# An F108-Centred Interface on an Ester Cyclase: A Sequence of Binder Edits

A phenylalanine carried on a loop is the most distinctive feature of the site considered here. It is a large, flat, greasy side chain with a tyrosine before it and a glycine after it, and a binder for this surface has to find a way to cover it. The target is an ester cyclase from a Chloroflexota bacterium, and the binder is a minibinder of 93 residues. Structures and outcomes alike were computed, not measured, so experiments might well tell a different story.

Target sequence: MPSLARARGREGESEMSAEENKALIRRVTEEVFSQGKTEAIDRYYAPNWVLHDAPPNAGESRDALKQVLNVIRGGFPDVRARIDLIVAEGDLVAYHTISEGTHTKEYFGVAPTGKRVTLRQLNIDRIRDGKIVESWSESFGQGFHYQLTGKAPPVPAAAR

Starting binder sequence: SESEEIDREVDALMADLEAALRQFGQAGDLLDALRFRLSELDELSLADQRAILEELRRTRDEVRAAPPSEQLTILSDFASRLNRMIEEAEARQ

A model of the two together, with the target as the first chain:
Amino acid sequence: MPSLARARGREGESEMSAEENKALIRRVTEEVFSQGKTEAIDRYYAPNWVLHDAPPNAGESRDALKQVLNVIRGGFPDVRARIDLIVAEGDLVAYHTISEGTHTKEYFGVAPTGKRVTLRQLNIDRIRDGKIVESWSESFGQGFHYQLTGKAPPVPAAAR
Amino acid sequence: SESEEIDREVDALMADLEAALRQFGQAGDLLDALRFRLSELDELSLADQRAILEELRRTRDEVRAAPPSEQLTILSDFASRLNRMIEEAEARQ
């Protein structure tokens, strides 16, 4: 039957499969976001990596990510991230993470409370040549300061 | 009043810090802790409010002058000093 020849055209579509891309994201999540190996960011993220929905970084976007993660771990040394949903198609991986930590050190002026915080994020990463080249990320729920203190940021004086 | 003027300048300095730190996608959340502590200034003496405002001005200038790799550390260090300054001011009352 000549109509079966079309089924073969789907082999070899990608040198990195969807499963390999998901495995990369799982390694990054474990090494960088759970173990705190922020120096590994240079191995997993491209030098020209872009985080969408943030203003362009005049310097290195990877350096900004390292700074944020180091500040968070400074207040929550036990912070760990886990993936509870992950899908991939082509060079894109979409995944949801749940990060949790305990407030055991000073965090941006707030003395240790012993409270646990949670950060839930939805992420999309594009992977090229074994590196993350661009990302989209959104966080859900209350920020850490609210979770620690129960207090919302004040309304600016001009608006009151 | 002078306290209301201080509040307006605090808001402006925090906006400057947010703009300077915009490259960090979590900048708003990181600055919320400082905004909360700074909202308590009107409960302190005017002398203490002025001292804290001066430290915030210095911090804004320092952040603007620093390379991106140092900016969050500078801000975190200010947050620690701010907490100490407020605690000392509250202890005097």

The phenylalanine is F108 of the target. In the starting design it was covered by the binder's L30 and L34 from helix 2 and by L75, S76 and A79 from helix 4. Close by, the binder's S80 hydrogen-bonded to the target's E106, and N83 rested on G109. Two further patches framed this centre. On one side, the binder's F24, Q26 and L72 met a target helix through A64, Q67, V68 and V71. On the other, D32, A33, R35, F36 and S39 met the target's H145, K151, P153 and P154. The site is thus mostly apolar, with polar groups at its edges. Each trial below was compared with the best design so far.

## 1. Trial 1: L30P/N83S

This trial combined two edits. L30, near the start of helix 2, lay against the target's Y107 and F108. N83, towards the end of helix 4, sat against G109.

What L30P/N83S did to binding, according to the prediction, was strengthen it, and both edits were carried forward. P30 kept its contact with F108 but gave up Y107, while S83 hydrogen-bonded to the backbone of G109. Elsewhere, the binder's Q23 settled on P55 and its P68 on N57. The small, polar serine probably suited the glycine's exposed backbone, although the trial cannot divide the gain between the two edits.

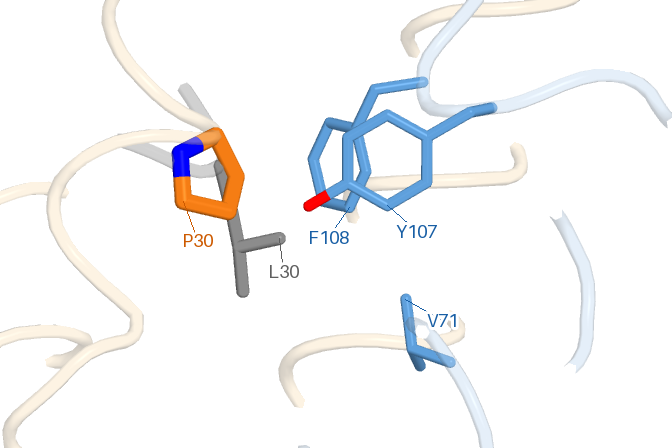
Close-up of L30P, with the old side chain in gray, the new one in orange and the target's V71, Y107 and F108 in blue. Dashes in these pictures mark polar contacts in a single prediction; the description keeps to bonds found in a majority of the models.

## 2. Trial 2: D11L/L75Y

D11 in helix 1 hydrogen-bonded to the backbone of A157, near the target's C-terminal end. L75 in helix 4 lay against F108. The edits made the first residue apolar and gave the second an aromatic ring with a hydroxyl group.

Once D11L/L75Y was in the sequence, affinity was predicted to be far lower, and the best design so far stayed as it was. L11 had no lasting contact with the target, and Y75 only grazed F108. Leucine cannot replace the hydrogen bond of an aspartate, which may account for part of the loss. The share due to L75Y remains unknown.

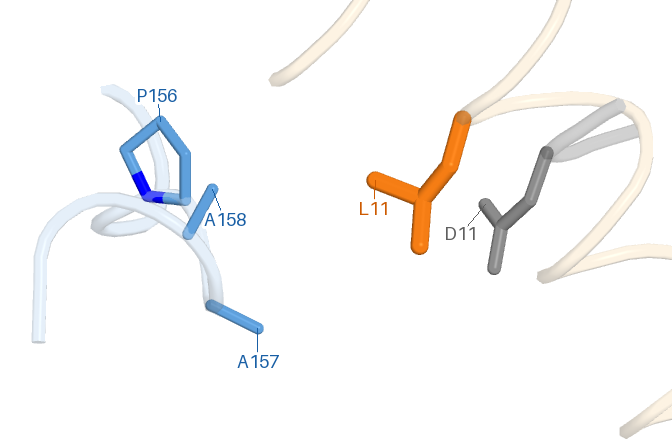
Close-up of D11L, with the target's P156, A157 and A158.

## 3. Trial 3: R37L

R37 lies in helix 2 and had no lasting contact with the target. The edit replaced its long, positively charged side chain with a shorter, apolar one.

After R37L, the binder was predicted to hold on to the target more tightly than the best design so far did, and the edit was carried forward. L37 made no lasting contact either, and L75 lost its firm hold on F108. The contacts therefore do not explain the gain. Removing a positive charge may have suited the binder itself, but that is only a possibility.

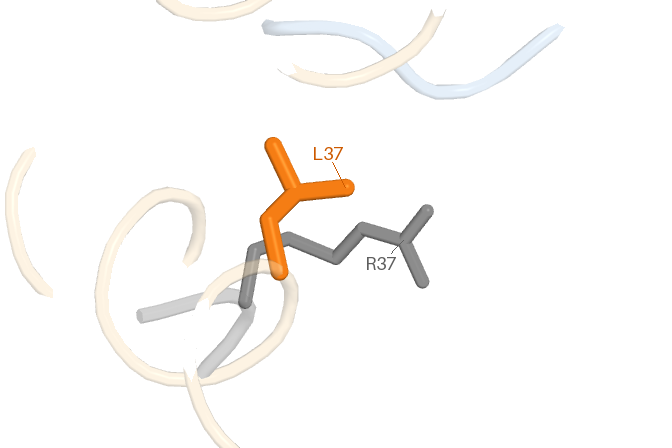
Close-up of R37L, where no target residue is close enough to be drawn.

## 4. Trial 4: E70I

E70 is in the loop leading into helix 4. Its backbone, not its side chain, hydrogen-bonded to the target's Q67. The edit exchanged an acidic side chain for a branched, apolar one.

What E70I did to binding was, by prediction, to leave it about as it was, and the edit was not kept. I70 made the same backbone hydrogen bond to Q67, and F24 of the binder gained a contact with S61. Since the backbone did the work here, the identity of the side chain probably mattered little.

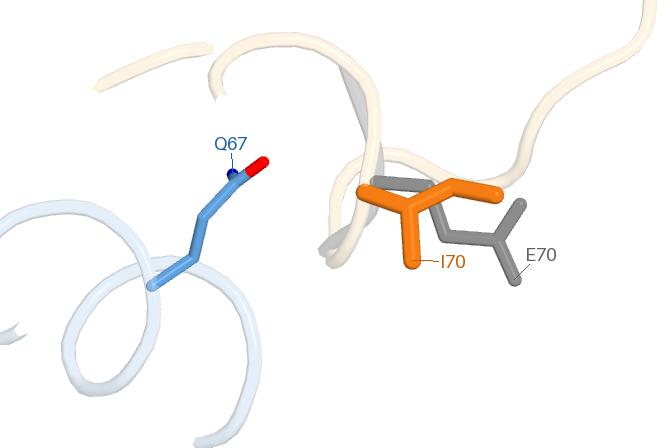
Close-up of E70I, with the target's Q67.

## 5. Trial 5: Q71W

Q71, at the start of helix 4, also reached the target's Q67 through its backbone. The edit put the largest of the natural side chains in its place.

Once Q71W was in the sequence, affinity was predicted to be lower, and the best design so far was retained. W71 still made the backbone hydrogen bond to Q67, so the listed contacts do not show why. The bulk of tryptophan may have been awkward at this edge of the interface.

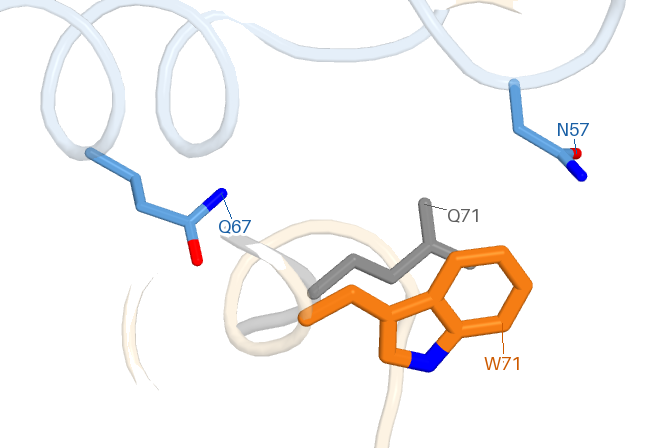
Close-up of Q71W, with the target's N57 and Q67.

## 6. Trial 6: T73L/S76P

Both edits fell in helix 4. T73 hydrogen-bonded to the target's Q67, and S76 lay against F108. The first edit removed a hydroxyl group, and the second introduced a proline.

After T73L/S76P, the binder was predicted to hold on to the target far more loosely than the best design so far did, and neither edit was kept. L73 still touched Q67, but without the hydrogen bond. P76 touched V71 as well as F108, and F24 gained Q67, whereas D32 lost H145. More apolar contact did not help, perhaps because polar Q67 was left without its partner. The two edits cannot be separated.

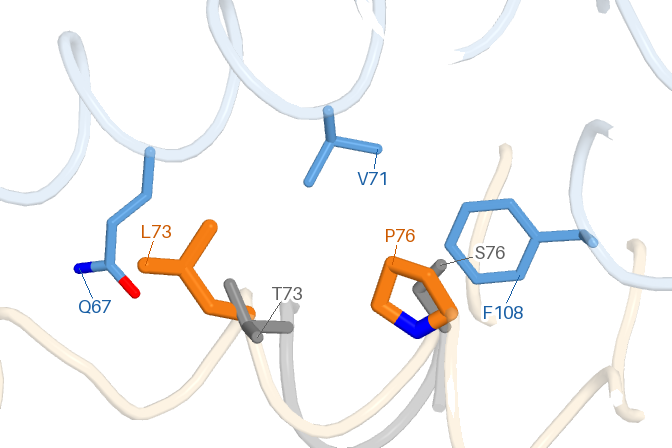
Close-up of T73L/S76P, with the target's Q67, V71 and F108.

## 7. Trial 7: D32F

D32 in helix 2 sat against the target's H145 and P153. The edit replaced a small, negatively charged side chain with a large aromatic one.

What D32F did to binding was, in the model's estimate, weaken it greatly, and the best design so far stood. F32 touched everything D32 had touched and added Y146 and A152. A count of neighbours would have suggested the opposite result. The lost negative charge, or the added bulk, may have outweighed the wider contact.

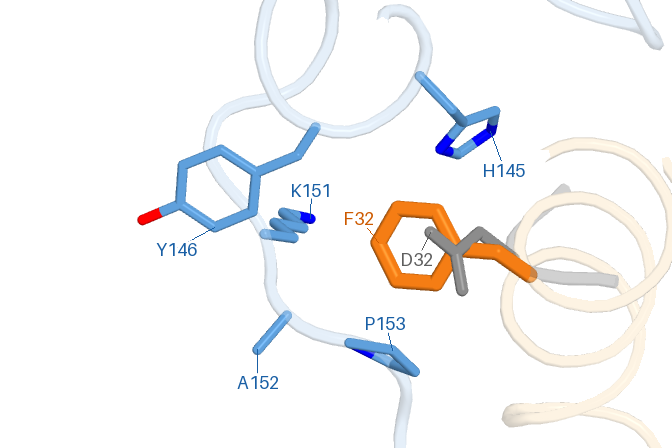
Close-up of D32F, with the target's H145, Y146, K151, A152 and P153.

## 8. Trial 8: R22V/D29P

R22, in the loop before helix 2, touched the target's P55 only lightly. D29, at the start of helix 2, was far more engaged. It lay against Y107 and F144, and its side chain hydrogen-bonded to Y107 and to the backbone of F144 and H145.

Once R22V/D29P was in the sequence, affinity was predicted to be far lower, and neither edit was carried forward. V22 in fact gained ground, resting on P55 and A64. P29 kept no lasting contact, and D32 lost H145. Proline's side chain can neither carry a charge nor form hydrogen bonds, so the loss of D29's polar contacts is a likely cause, though R22V was changed alongside it.

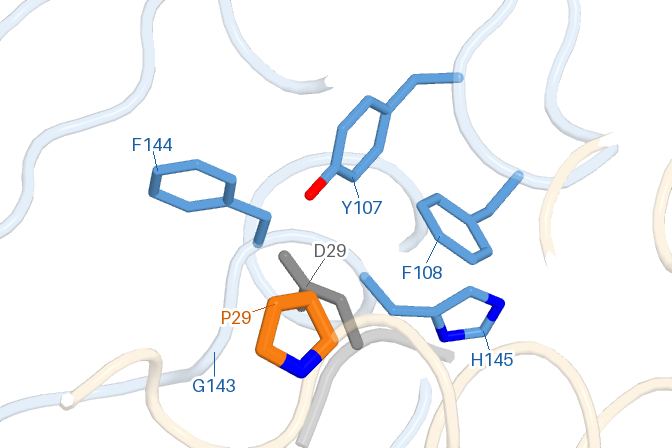
Close-up of D29P, with the target's Y107, F108, G143, F144 and H145.

## 9. Trial 9: D11Y/L21A

D11 came up again, this time with L21. In the best design so far, D11 rested on the target's P156 and A157 and hydrogen-bonded to the backbone of A157 and A158. L21, in the loop after helix 1, had no lasting contact with the target.

After D11Y/L21A, the binder was predicted to hold on to the target more loosely than the best design so far did, and the edits were dropped. Y11 lay against P156 and A158 but made none of the hydrogen bonds. A21 remained out of contact, and D32 again lost H145. As with leucine at position 11, the missing acidic group may have contributed, but L21A could also have played a part.

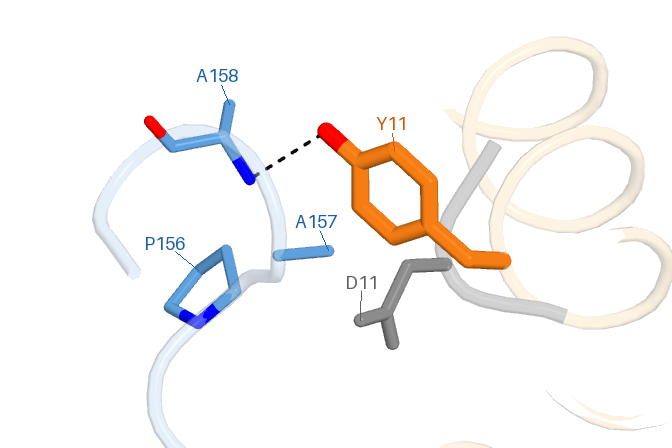
Close-up of D11Y, with the target's P156, A157 and A158.

## 10. Trial 10: L21I/S76I

L21 had no lasting contact with the target, whereas S76 lay against F108. The edit at L21 was a modest change of shape. The one at S76 exchanged a small polar side chain for a larger apolar one.

What L21I/S76I did to binding was predicted to be a severe weakening, and the best design so far was unchanged. I21 stayed out of contact. I76 touched both V71 and F108, just as P76 had, while D32 lost H145. Twice, then, a bulkier apolar residue at position 76 gained a neighbour in a design that fared much worse. Size may be the problem there, although each variant had a companion edit.

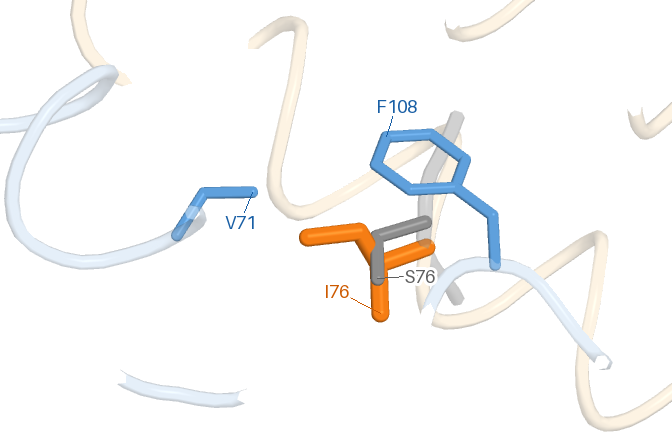
Close-up of S76I, with the target's V71 and F108.

## 11. Trial 11: F36Y/E70Q

F36 in helix 2 rested on the target's H145 and K151. E70 made its backbone hydrogen bond to Q67. The edits added a hydroxyl group to the first and removed the charge from the second.

Once F36Y/E70Q was in the sequence, affinity was predicted to be about the same, and the edits were not kept. Y36 held both of its neighbours and added a hydrogen bond to K151. Q70 only brushed Q67, and F24 gained S61. The new polar contact may have been offset by the weaker one at Q67, or neither may have counted for much.

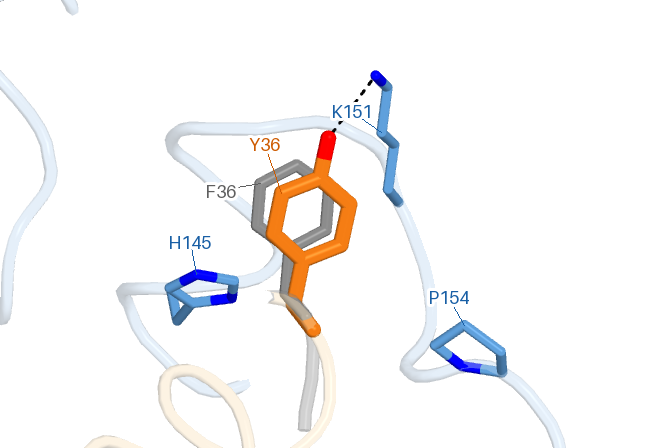
Close-up of F36Y, with the target's H145, K151 and P154.

## 12. Trial 12: L75F/S83L

L75 now only skimmed F108. S83, carried since the first trial, hydrogen-bonded to the backbone of G109. The edits made the first residue aromatic and the second larger and apolar.

After L75F/S83L, the binder was predicted to hold on to the target far more loosely than the best design so far did, and both edits were set aside. The model could not place the variant reliably, so no new contacts can be described for F75 or L83. Leucine's side chain cannot form the hydrogen bond that serine made to G109, which may be part of the reason.

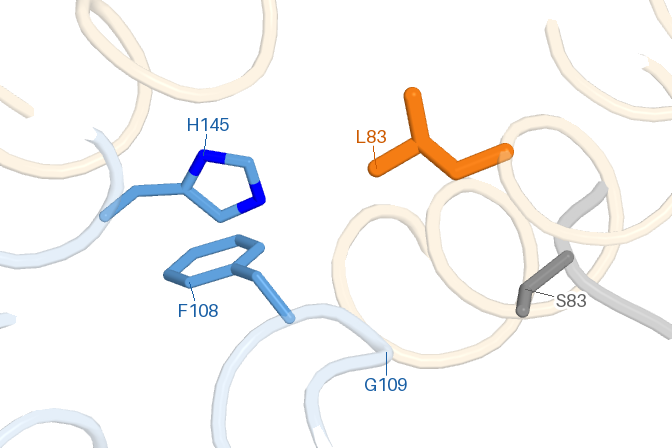
Close-up of S83L, with the target's F108, G109 and H145.

## 13. Trial 13: D29V/D32G

This trial changed both acidic residues at the start of helix 2. D29 lay against Y107 and F144 and hydrogen-bonded to Y107 and to the backbone of F144 and H145. D32 sat against H145 and P153.

What D29V/D32G did to binding was, by prediction, weaken it drastically, and the best design so far remained in place. Here too the model gave no dependable placement, so the new contacts are unknown. The result agrees with the earlier trials in which either aspartate was replaced. Losing two negative charges and D29's hydrogen bonds is a plausible cause.

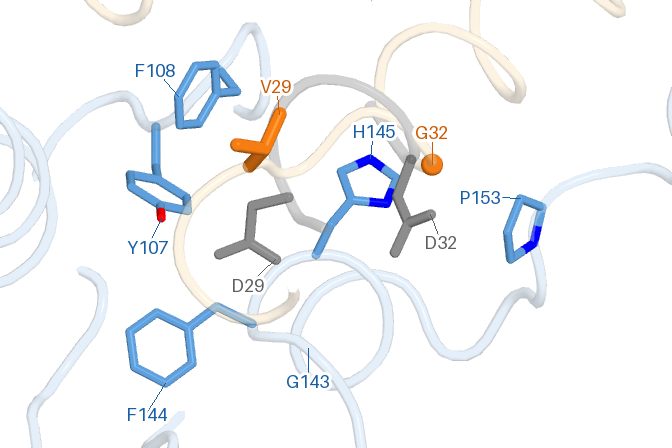
Close-up of D29V/D32G, the variant laid onto the earlier design's pose, with the target's Y107, F108, G143, F144, H145 and P153.

## 14. Trial 14: A27G/F36V

A27, in the loop before helix 2, had no lasting contact with the target. F36 lay against H145 and K151. Both edits made the side chain smaller.

Once A27G/F36V was in the sequence, affinity was predicted to be higher, and both edits were carried forward. G27 made no contact of its own, and V36 kept both H145 and K151. Nearby, F24 reached A54 and Q26 hydrogen-bonded to Y107, while D32 lost H145. Valine was apparently large enough for its spot, and the slimmer side chains may have let the neighbouring loop settle better. Which edit mattered more is not known.

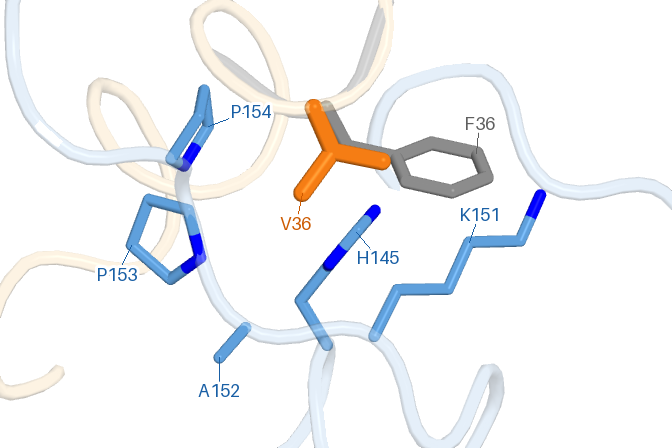
Close-up of F36V, with the target's H145, K151, A152, P153 and P154.

## 15. Trial 15: D7S/E9Q

D7 and E9 both lie in helix 1, and neither had a lasting contact with the target. The edits removed a negative charge from each.

After D7S/E9Q, the binder was predicted to hold on to the target about as tightly as the best design so far did, and the edits were not adopted. S7 came within light touch of R160, Q9 touched nothing, and the hydrogen bond from Q26 to Y107 was lost. With no contacts at stake at either position, a small effect is unsurprising.

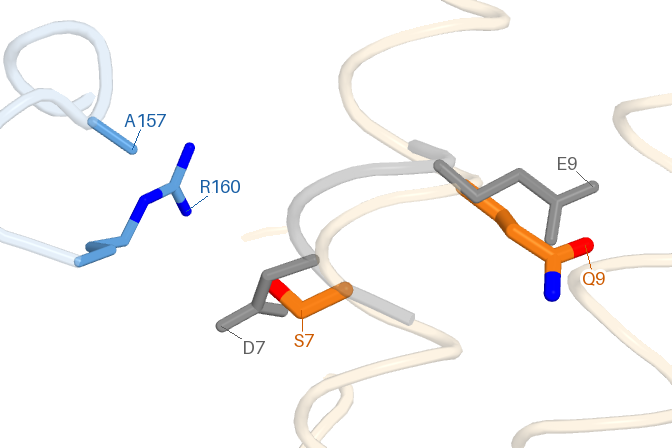
Close-up of D7S/E9Q, with the target's A157 and R160.

## The Final Design

The best design overall was the one reached with A27G/F36V. It differs from the start by L30P, N83S, R37L, A27G and F36V, and its predicted binding is far stronger than that of the starting design.

Final binder sequence: SESEEIDREVDALMADLEAALRQFGQGGDPLDALRVLLSELDELSLADQRAILEELRRTRDEVRAAPPSEQLTILSDFASRLSRMIEEAEARQ

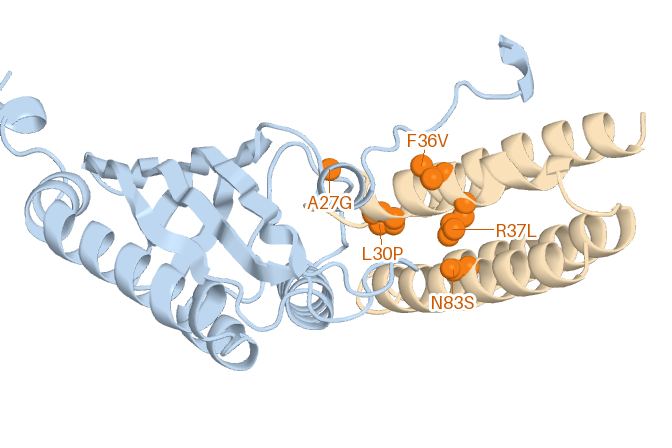
The whole final complex, with the target in pale blue, the binder in pale orange and the side chains that differ from the start as orange spheres.

## What This Target Wants from a Binder

The predictions favor a binder that covers F108 with small or compact side chains. In the final design P30, A33, L72, S76 and A79 all touched it. Position 76 is best left small and polar, since proline and isoleucine there both accompanied large losses, each with a second edit present.

At the start of helix 2, the predictions favor acidic residues. D29 met Y107, F144 and H145 with both contact and hydrogen bonds, and both designs without it fared far worse, though never as a single edit. D32 is the firmer case, because D32F alone was very costly despite its added contacts. Beside them, position 36 needs an apolar side chain that reaches H145 and K151. Valine served in the final design, and tyrosine, tested with E70Q, brought no clear change.

On the other side, F24 fills an apolar pocket lined by W49, L51, A54, A64 and L65, while Q26 can hydrogen-bond to Y107. The backbone around S69 to T73 binds Q67. Position 70 tolerated isoleucine, but tryptophan at position 71 was unfavorable. At the far end of helix 4, S80 and S83 supply small polar groups for E106 and G109, and a large apolar residue at position 83 looks unwise, although S83L was tried only together with L75F. An aspartate at position 11 also seems worth keeping, with the same reservation about paired edits.

What to avoid, above all, is trading a well-placed polar or charged side chain for a bulkier one merely to touch more of the target. R37L adds a last caution: a residue without any contact can still matter to the predicted result, for reasons the interface does not reveal.